Shaping a nanobody against ribosomal RNA small subunit methyltransferase I

A tryptophan on a strand, flanked by a threonine and a glutamate, is the most distinctive residue of this site. The strand leads into a short helix with two neighboring alanines, then a loop. The target is ribosomal RNA small subunit methyltransferase I from Ignavibacteriota, possibly just one domain of it, and the binder is a 114-residue nanobody. All structures and binding effects here are computed, not measured in a laboratory.

Target sequence: MLYIAATPIGNLEDITLRTIRILKEADLILCEDTRVTGILLRHLEIPHKEFIVINAFNEAKNLDKIIERISGVQSAVLVSDAGTPGISDPGVRLVNAARKAGIEIAAIPGPSSVTAALSIAGIPTDSYLYEGFLPLKKGRQKKLTQLSEIESTIVLFESSHRIEKLLNELSQFMPDRLILVMRELTKKFEETWEGFPGELIAAFPSKISKGEFVVLIAKTGFRRSDELKVNLPE

Starting nanobody: DVQLQESGGGLVQAGGSLRLSCAASGSLLSMQAVGWWRQAPGKEREFVARILDDGDIALADSVKGRFTISIDSAENTLALQMNRLKPEDTAVYYCFAFLPRAYWGQGTQVTVSS

The predicted pose of the binder on its target:
């Protein structure tokens, strides 16, 4: 059995009771960073577990051996450093291979930065594009051009040291899209900035804030003063 | 819900001075940012100056050394002191406050004659 278990994105109180039980019962834990997961287990008073590190490199080269290890135990648990595993790489190839191998797979629902951000944004969310992190260099301009043509809400991730670069790029490619920048979701000092790219650039802190950001690009033409349209069944 | 009202615009000769003022319905010191933008005829709105909640001040390169931005906490007003005005400074000037989204005033016209 392979469990795909969600973990907190910034507040330890957000862990589900079922995730705690499944982590306690696990024979094997697959994680991105053993230090991050180890801190979580220590907080939960769960004894040391056997870990396998999952990253894009490891998934590409060692996938068959990892599947063998999972098949050799009663319960294995995949976690990410924060939130729900398998929404972005790594983990997608592992889950695909586990399904091909006939391994029974179950999701343990819980925290997700994507759903947390969308739930508090008050923008159209009936359709959205999850894009995650943009390419660092090659293909970045092409991607930004493509995103400028997407009418639905878009979900991006960005780091503290690149957020200003991203805002400048958004001002060039989509200056009229409403943007929400969310920092430290679920934490004590969570912050949200909302505005057009030029406004955000002007208001953004002069010092680079630590942490990662969820960046929402609202549906084309959406304005905070507009009434949200409700899709009623006929 | 923040309401902003600009005043102090008008006609001035090149090299002259004007002081713009912005009254706010909420405390300016509690805003993440407060500032001024301007829009010349046929051009996009452009940044002029702002103050962050930590007191950090930024001005556009085109106005550095000529414009000063400040908050009068006693009157809860944002000021833009504009010195050595040029015809290129002719625009509608908008008061701007951010918490956690942008609020705008109606704008005040500044016209600098040559």
């Amino acid at each position: 059995m392979l469990y795909i278990a969600a973990t907190p994105i910034g507040n330890l109180e957000d862990i589900t009771l079922r995730t705690i039980r499944i982590l306690k019962e696990a024979d094997l834990i697959l994680c991105e960073d053993t230090r991050v997961t180890g801190i979580l287990l220590r907080h939960l008073e769960i004894p040391h577990k056997e870990f396998i590190v999952i990253n894009a490199f490891n998934e590409a080269k060692n996938l068959d051996k990892i599947i063998e290890r999972i098949s050799g135990v009663q319960s294995a648990v995949l976690v990410s450093d924060a939130g729900t595993p398998g929404i972005s790489d790594p983990g997608v190839r592992l889950v695909n291979a586990a399904r091909k191998a006939g391994i029974e797979i179950a999701a343990i629902p819980g925290p997700s930065s994507v759903t947390a951000a969308l739930s508090i944004a008050g923008i159209p969310t009936d359709s959205y594009l999850y894009e995650g992190f943009l390419p660092l260099k090659k293909g970045r301009q092409k991607k930004l051009t493509q995103l400028s043509e997407i009418e639905s809400t878009i979900v991006l991730f960005e780091s503290s040291h690149r957020i200003e670069k991203l805002l400048n790029e958004l001002s060039q490619f989509m200056p009229d899209r409403l943007i929400l920048v969310m920092r430290e979701l679920t934490k004590k000092f969570e912050e949200t900035w909302e505005g057009f790219p030029g406004e955000l650039i002007a208001a953004f802190p002069s010092k680079i804030s630590k942490g990662e950001f969820v960046v929402l690009i609202a549906k084309t033409g959406f304005r905070r003063s507009d009434e949200l349209k409700v899709n009623l069944p006929e | 819900d923040v309401q902003l009202q600009e005043s102090g615009g008008g006609l001035v000769q090149a090299g002259g001075s004007l002081r713009l003022s912005c009254a706010a319905s909420g405390s300016l010191l509690s805003m993440q940012a407060v500032g001024w933008w301007r829009q010349a005829p046929g051009k996009e709105r452009e940044f002029v100056a702002r103050i962050l909640d930590d007191g950090d001040i930024a001005l556009a390169d085109s106005v550095k050394g000529r414009f000063t931005i400040s908050i009068d906490s006693a009157e809860n007003t944002l000021a833009l002191q504009m010195n050595r005005l040029k015809p290129e400074d002719t625009a509608v000037y908008y008061c701007f406050a951010f918490l956690p989204r942008a609020y705008w005033g109606q704008g005040t016209q500044v016209t600098v004659s040559s």

Numbering runs sequentially along each chain, without an antibody scheme. Each step makes a substitution in the running best, initially the starting nanobody.

We begin with D56E in CDR2, where the aspartate only grazes the target's S206. Compared with the running best, it is predicted to preserve affinity. The longer glutamate forms a hydrogen bond to S206, but that bond may be worth little where water can compete for it. D56 stays.

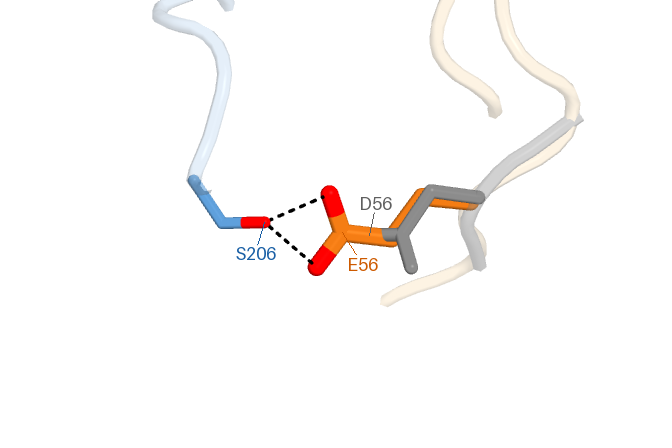
D56E beside the target's S206, with the old side chain gray, the new one orange and target residues blue. Dashes in these pictures mark polar contacts in a single prediction; some don't hold up in repeat predictions, and the text doesn't count them.

F98R changes a CDR3 phenylalanine that lies against the target's W193, E194, L200 and A203. Introduced into this binder, it greatly impairs predicted binding. The variant has no reliable placement on the target. Arginine probably suits this largely nonpolar patch poorly, since it trades a flat ring for a flexible, charged chain. F98 is kept.

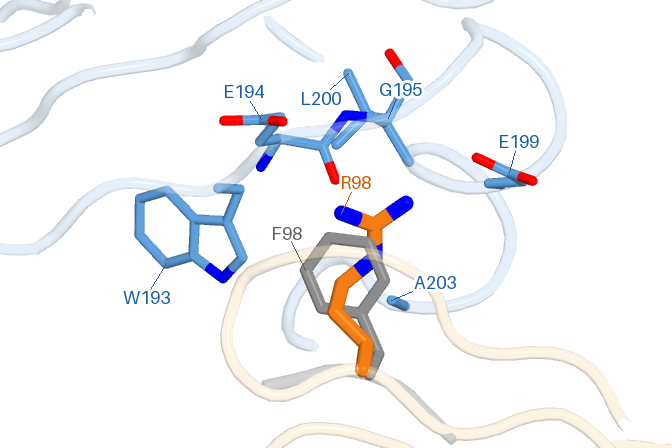
F98R laid onto the earlier design's pose, with target residues W193, E194, G195, E199, L200 and A203.

F96L alters a CDR3 residue with no consistent target contact. The variant seems, in the model, to bind about as strongly as the running best. Leucine makes no lasting contact either. Elsewhere, the binder's A33 moves from target A203 to W193, its W37 leaves G198, and its R50 loses a hydrogen bond to the backbone of A202. These shifts bring no evident benefit, and F96 remains.

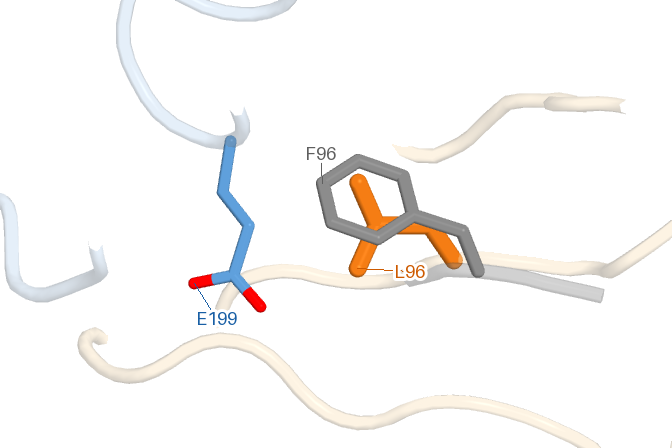
F96L near the target's E199.

L52I rearranges a CDR2 leucine that rests on the target's A203, P205 and S206. The isoleucine form is predicted to perform worse than the running best, and its binding geometry is uncertain. The two residues are equal in size, so shape is the likely issue: isoleucine branches closer to the backbone. Leucine stays.

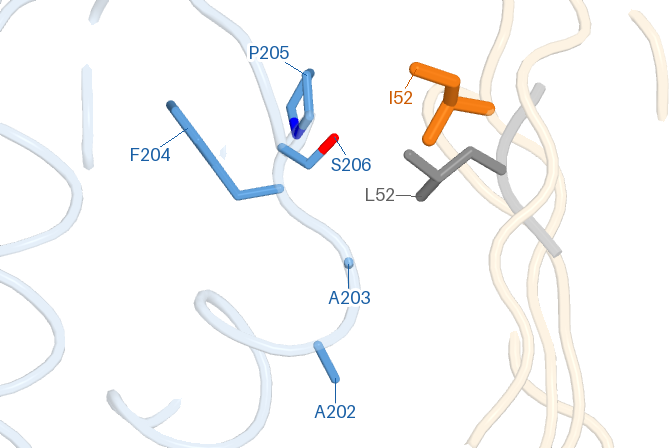
L52I beside the target stretch from A202 to S206.

F98M returns to the ring that touches target W193 and L200. The predicted annotation for F98M is affinity-reducing. No dependable pose emerges. Methionine is nonpolar, but it probably cannot match the broad, rigid face of phenylalanine, and it is not adopted.

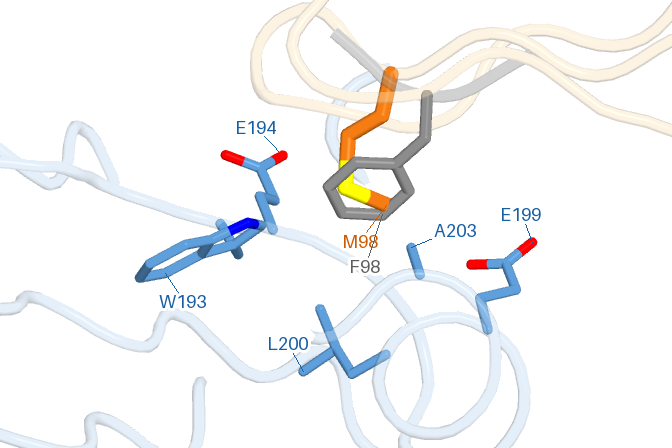
F98M among target residues W193, E194, E199, L200 and A203.

F98E puts an acid in place of the same ring, next to the target's E194. Compared with the running best, it is predicted to reduce affinity sharply. The complex is again unresolved. Burying a carboxylate near target glutamates is likely costly, on top of losing the ring, so F98 is retained.

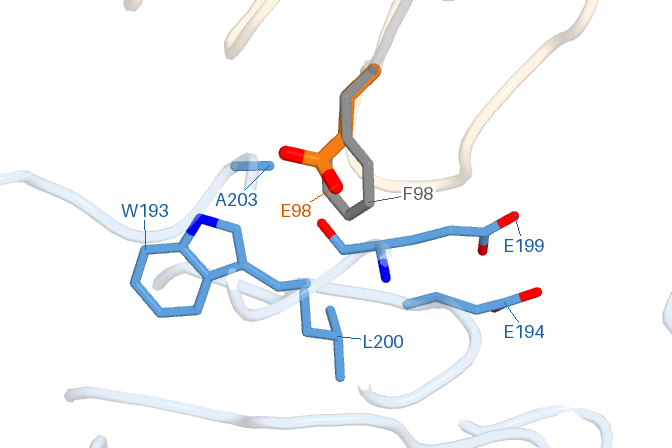
F98E laid onto the earlier design's pose, with target residues W193, E194, E199, L200 and A203.

A102L enlarges a CDR3 alanine that touches the target's E199. In this binder, it severely impairs modelled binding. The model cannot place the variant with confidence. There may be too little room for a long, branched side chain so close to the target, and the substitution is dropped.

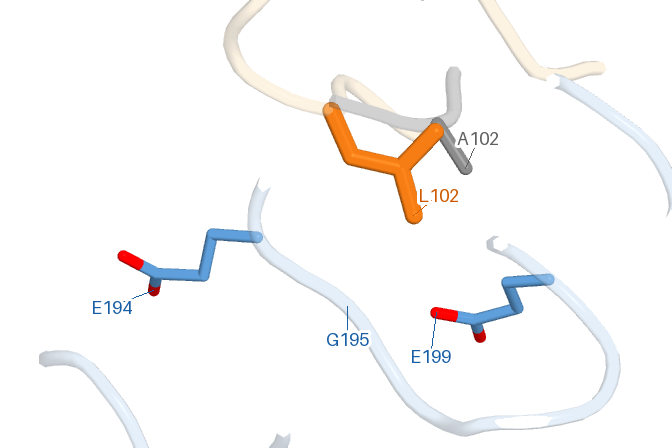
A102L with target residues E194, G195 and E199.

R101N replaces a CDR3 arginine that lies against the target's E194 and R224. The variant is expected to bind far less strongly than the running best. Its position on the target is uncertain. Asparagine may lack the reach or the positive charge that suits E194, or it may change the loop's shape. R101 stays.

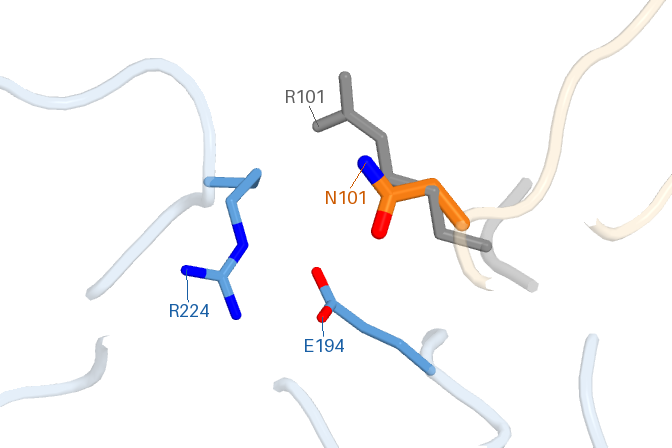
R101N with the target's E194 and R224.

F98L tries a branched hydrocarbon where the ring meets target W193, L200 and A203. The leucine form performs far worse than the running best in the prediction, with no trustworthy pose. Together with methionine, this suggests that being hydrophobic is not enough and that the ring's size and flatness matter. Phenylalanine is kept.

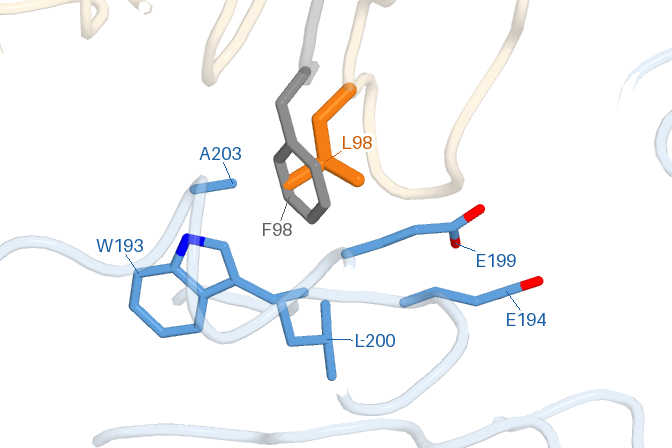
F98L among target residues W193, E194, E199, L200 and A203.

L52F puts a ring in place of the leucine touching target A203, P205 and S206. The computed annotation for L52F is strongly affinity-reducing. No clear binding arrangement is found. As with isoleucine, a shape mismatch is plausible, here with extra bulk as well. L52 remains.

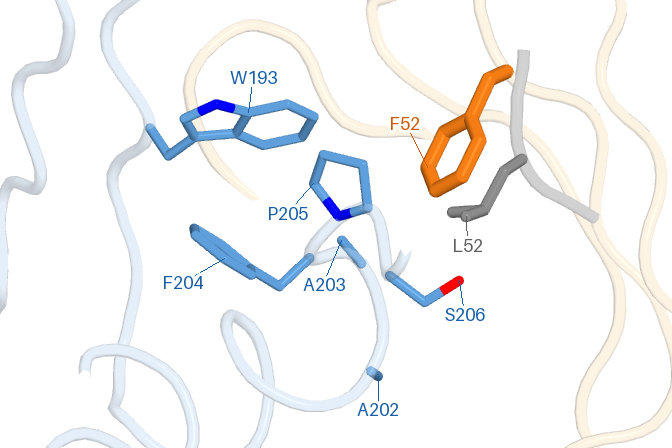
L52F with the target's W193 and the stretch from A202 to S206.

A102P revisits the alanine beside the target's E199. Compared with the running best, it is predicted to enhance affinity greatly. Proline keeps the E199 contact and adds G195, while the binder's P100 now touches target W193. Unlike leucine, proline adds its carbons in a compact ring that also restricts the backbone, which may fill the space and hold CDR3 in a useful shape. This variant becomes the running best.

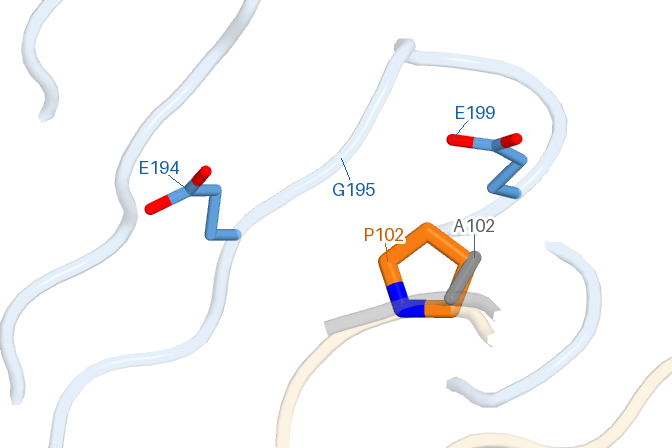
A102P with target residues E194, G195 and E199.

P100G, made on top of A102P, removes a CDR3 proline that touches the target's W193 and forms a backbone-to-backbone hydrogen bond with E194. It greatly improves modelled binding. Glycine keeps the hydrogen bond but gives up the W193 contact. The binder's R50 and F96 gain packing against target A202, while its R101 leaves E194. Glycine's freedom may let the loop follow the strand with less strain, so that the rest of the nanobody settles closer. The running best now carries A102P+P100G.

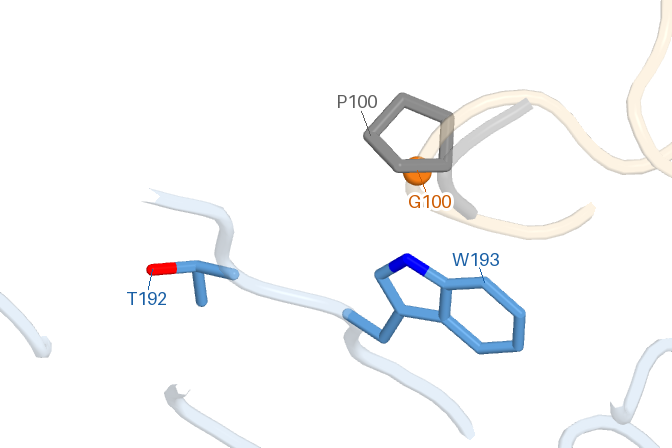
P100G beside the target's T192 and W193.

S30A changes a CDR1 serine that has no regular contact with the target. The variant appears to bind about as strongly as the running best in the model. Alanine makes no contact either, so the hydroxyl probably matters little. The substitution is not carried forward.

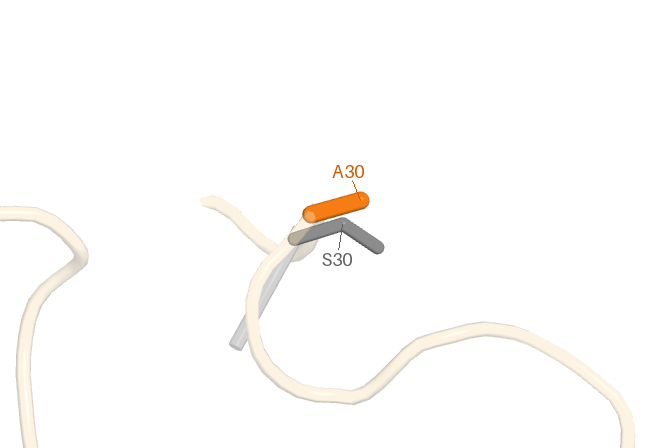
S30A, with no target residue close enough to be drawn.

L52S puts a small polar residue in place of the leucine on target A203, P205 and S206. The serine form is predicted to perform far worse than the running best. It makes no persistent contact, and the pose shifts. The binder's Q32 loses a hydrogen bond to target E191, and its R50 and F96 lose their packing against A202. Leucine's close fit probably helps seat the whole nanobody, and it is kept.

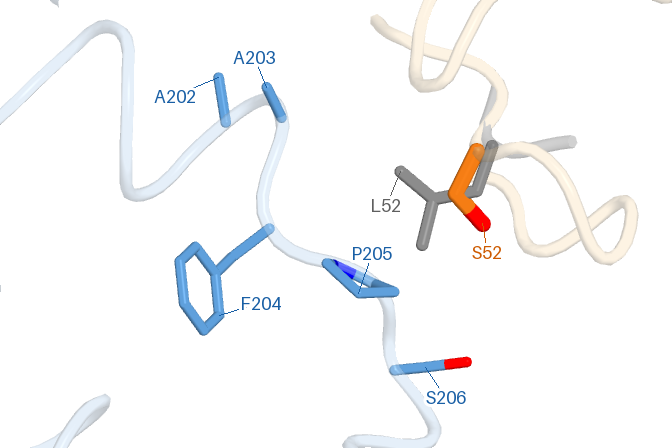
L52S beside the target stretch from A202 to S206.

The overall best is A102P+P100G, with a confidently modelled interface and far better predicted binding than the start.

Final nanobody: DVQLQESGGGLVQAGGSLRLSCAASGSLLSMQAVGWWRQAPGKEREFVARILDDGDIALADSVKGRFTISIDSAENTLALQMNRLKPEDTAVYYCFAFLGRPYWGQGTQVTVSS

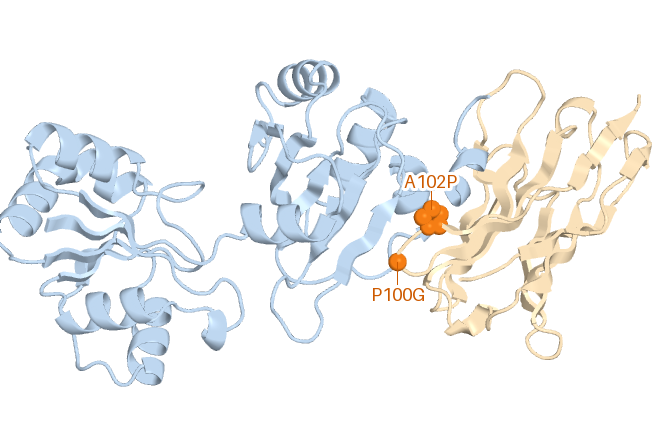
The whole final complex, with the target pale blue, the binder pale orange and the side chains that differ from the start as orange spheres.

For this target, the predictions favor two well-fitted nonpolar anchors: phenylalanine at binder position 98 against W193, L200 and A203, and leucine at 52 against A203, P205 and S206. In CDR3, they favor glycine at 100, bonded through its backbone to target E194, and compact proline at 102 against E199. Arginine is preferred to asparagine at 101, although that was tested only in the starting loop.

Around this core, the binder's A33, W37, F47 and F96 cover the target helix. Its Q32, R50, D54 and W104 form hydrogen bonds to target E191, the A202 backbone, S206 and E199, respectively. Of these supporting positions, only 96 was varied, and that change, like those at 30 and 56, made little predicted difference. The models argue against charged or non-aromatic replacements at 98, a long branched side chain at 102, and shrinking, enlarging or reshaping the leucine at 52.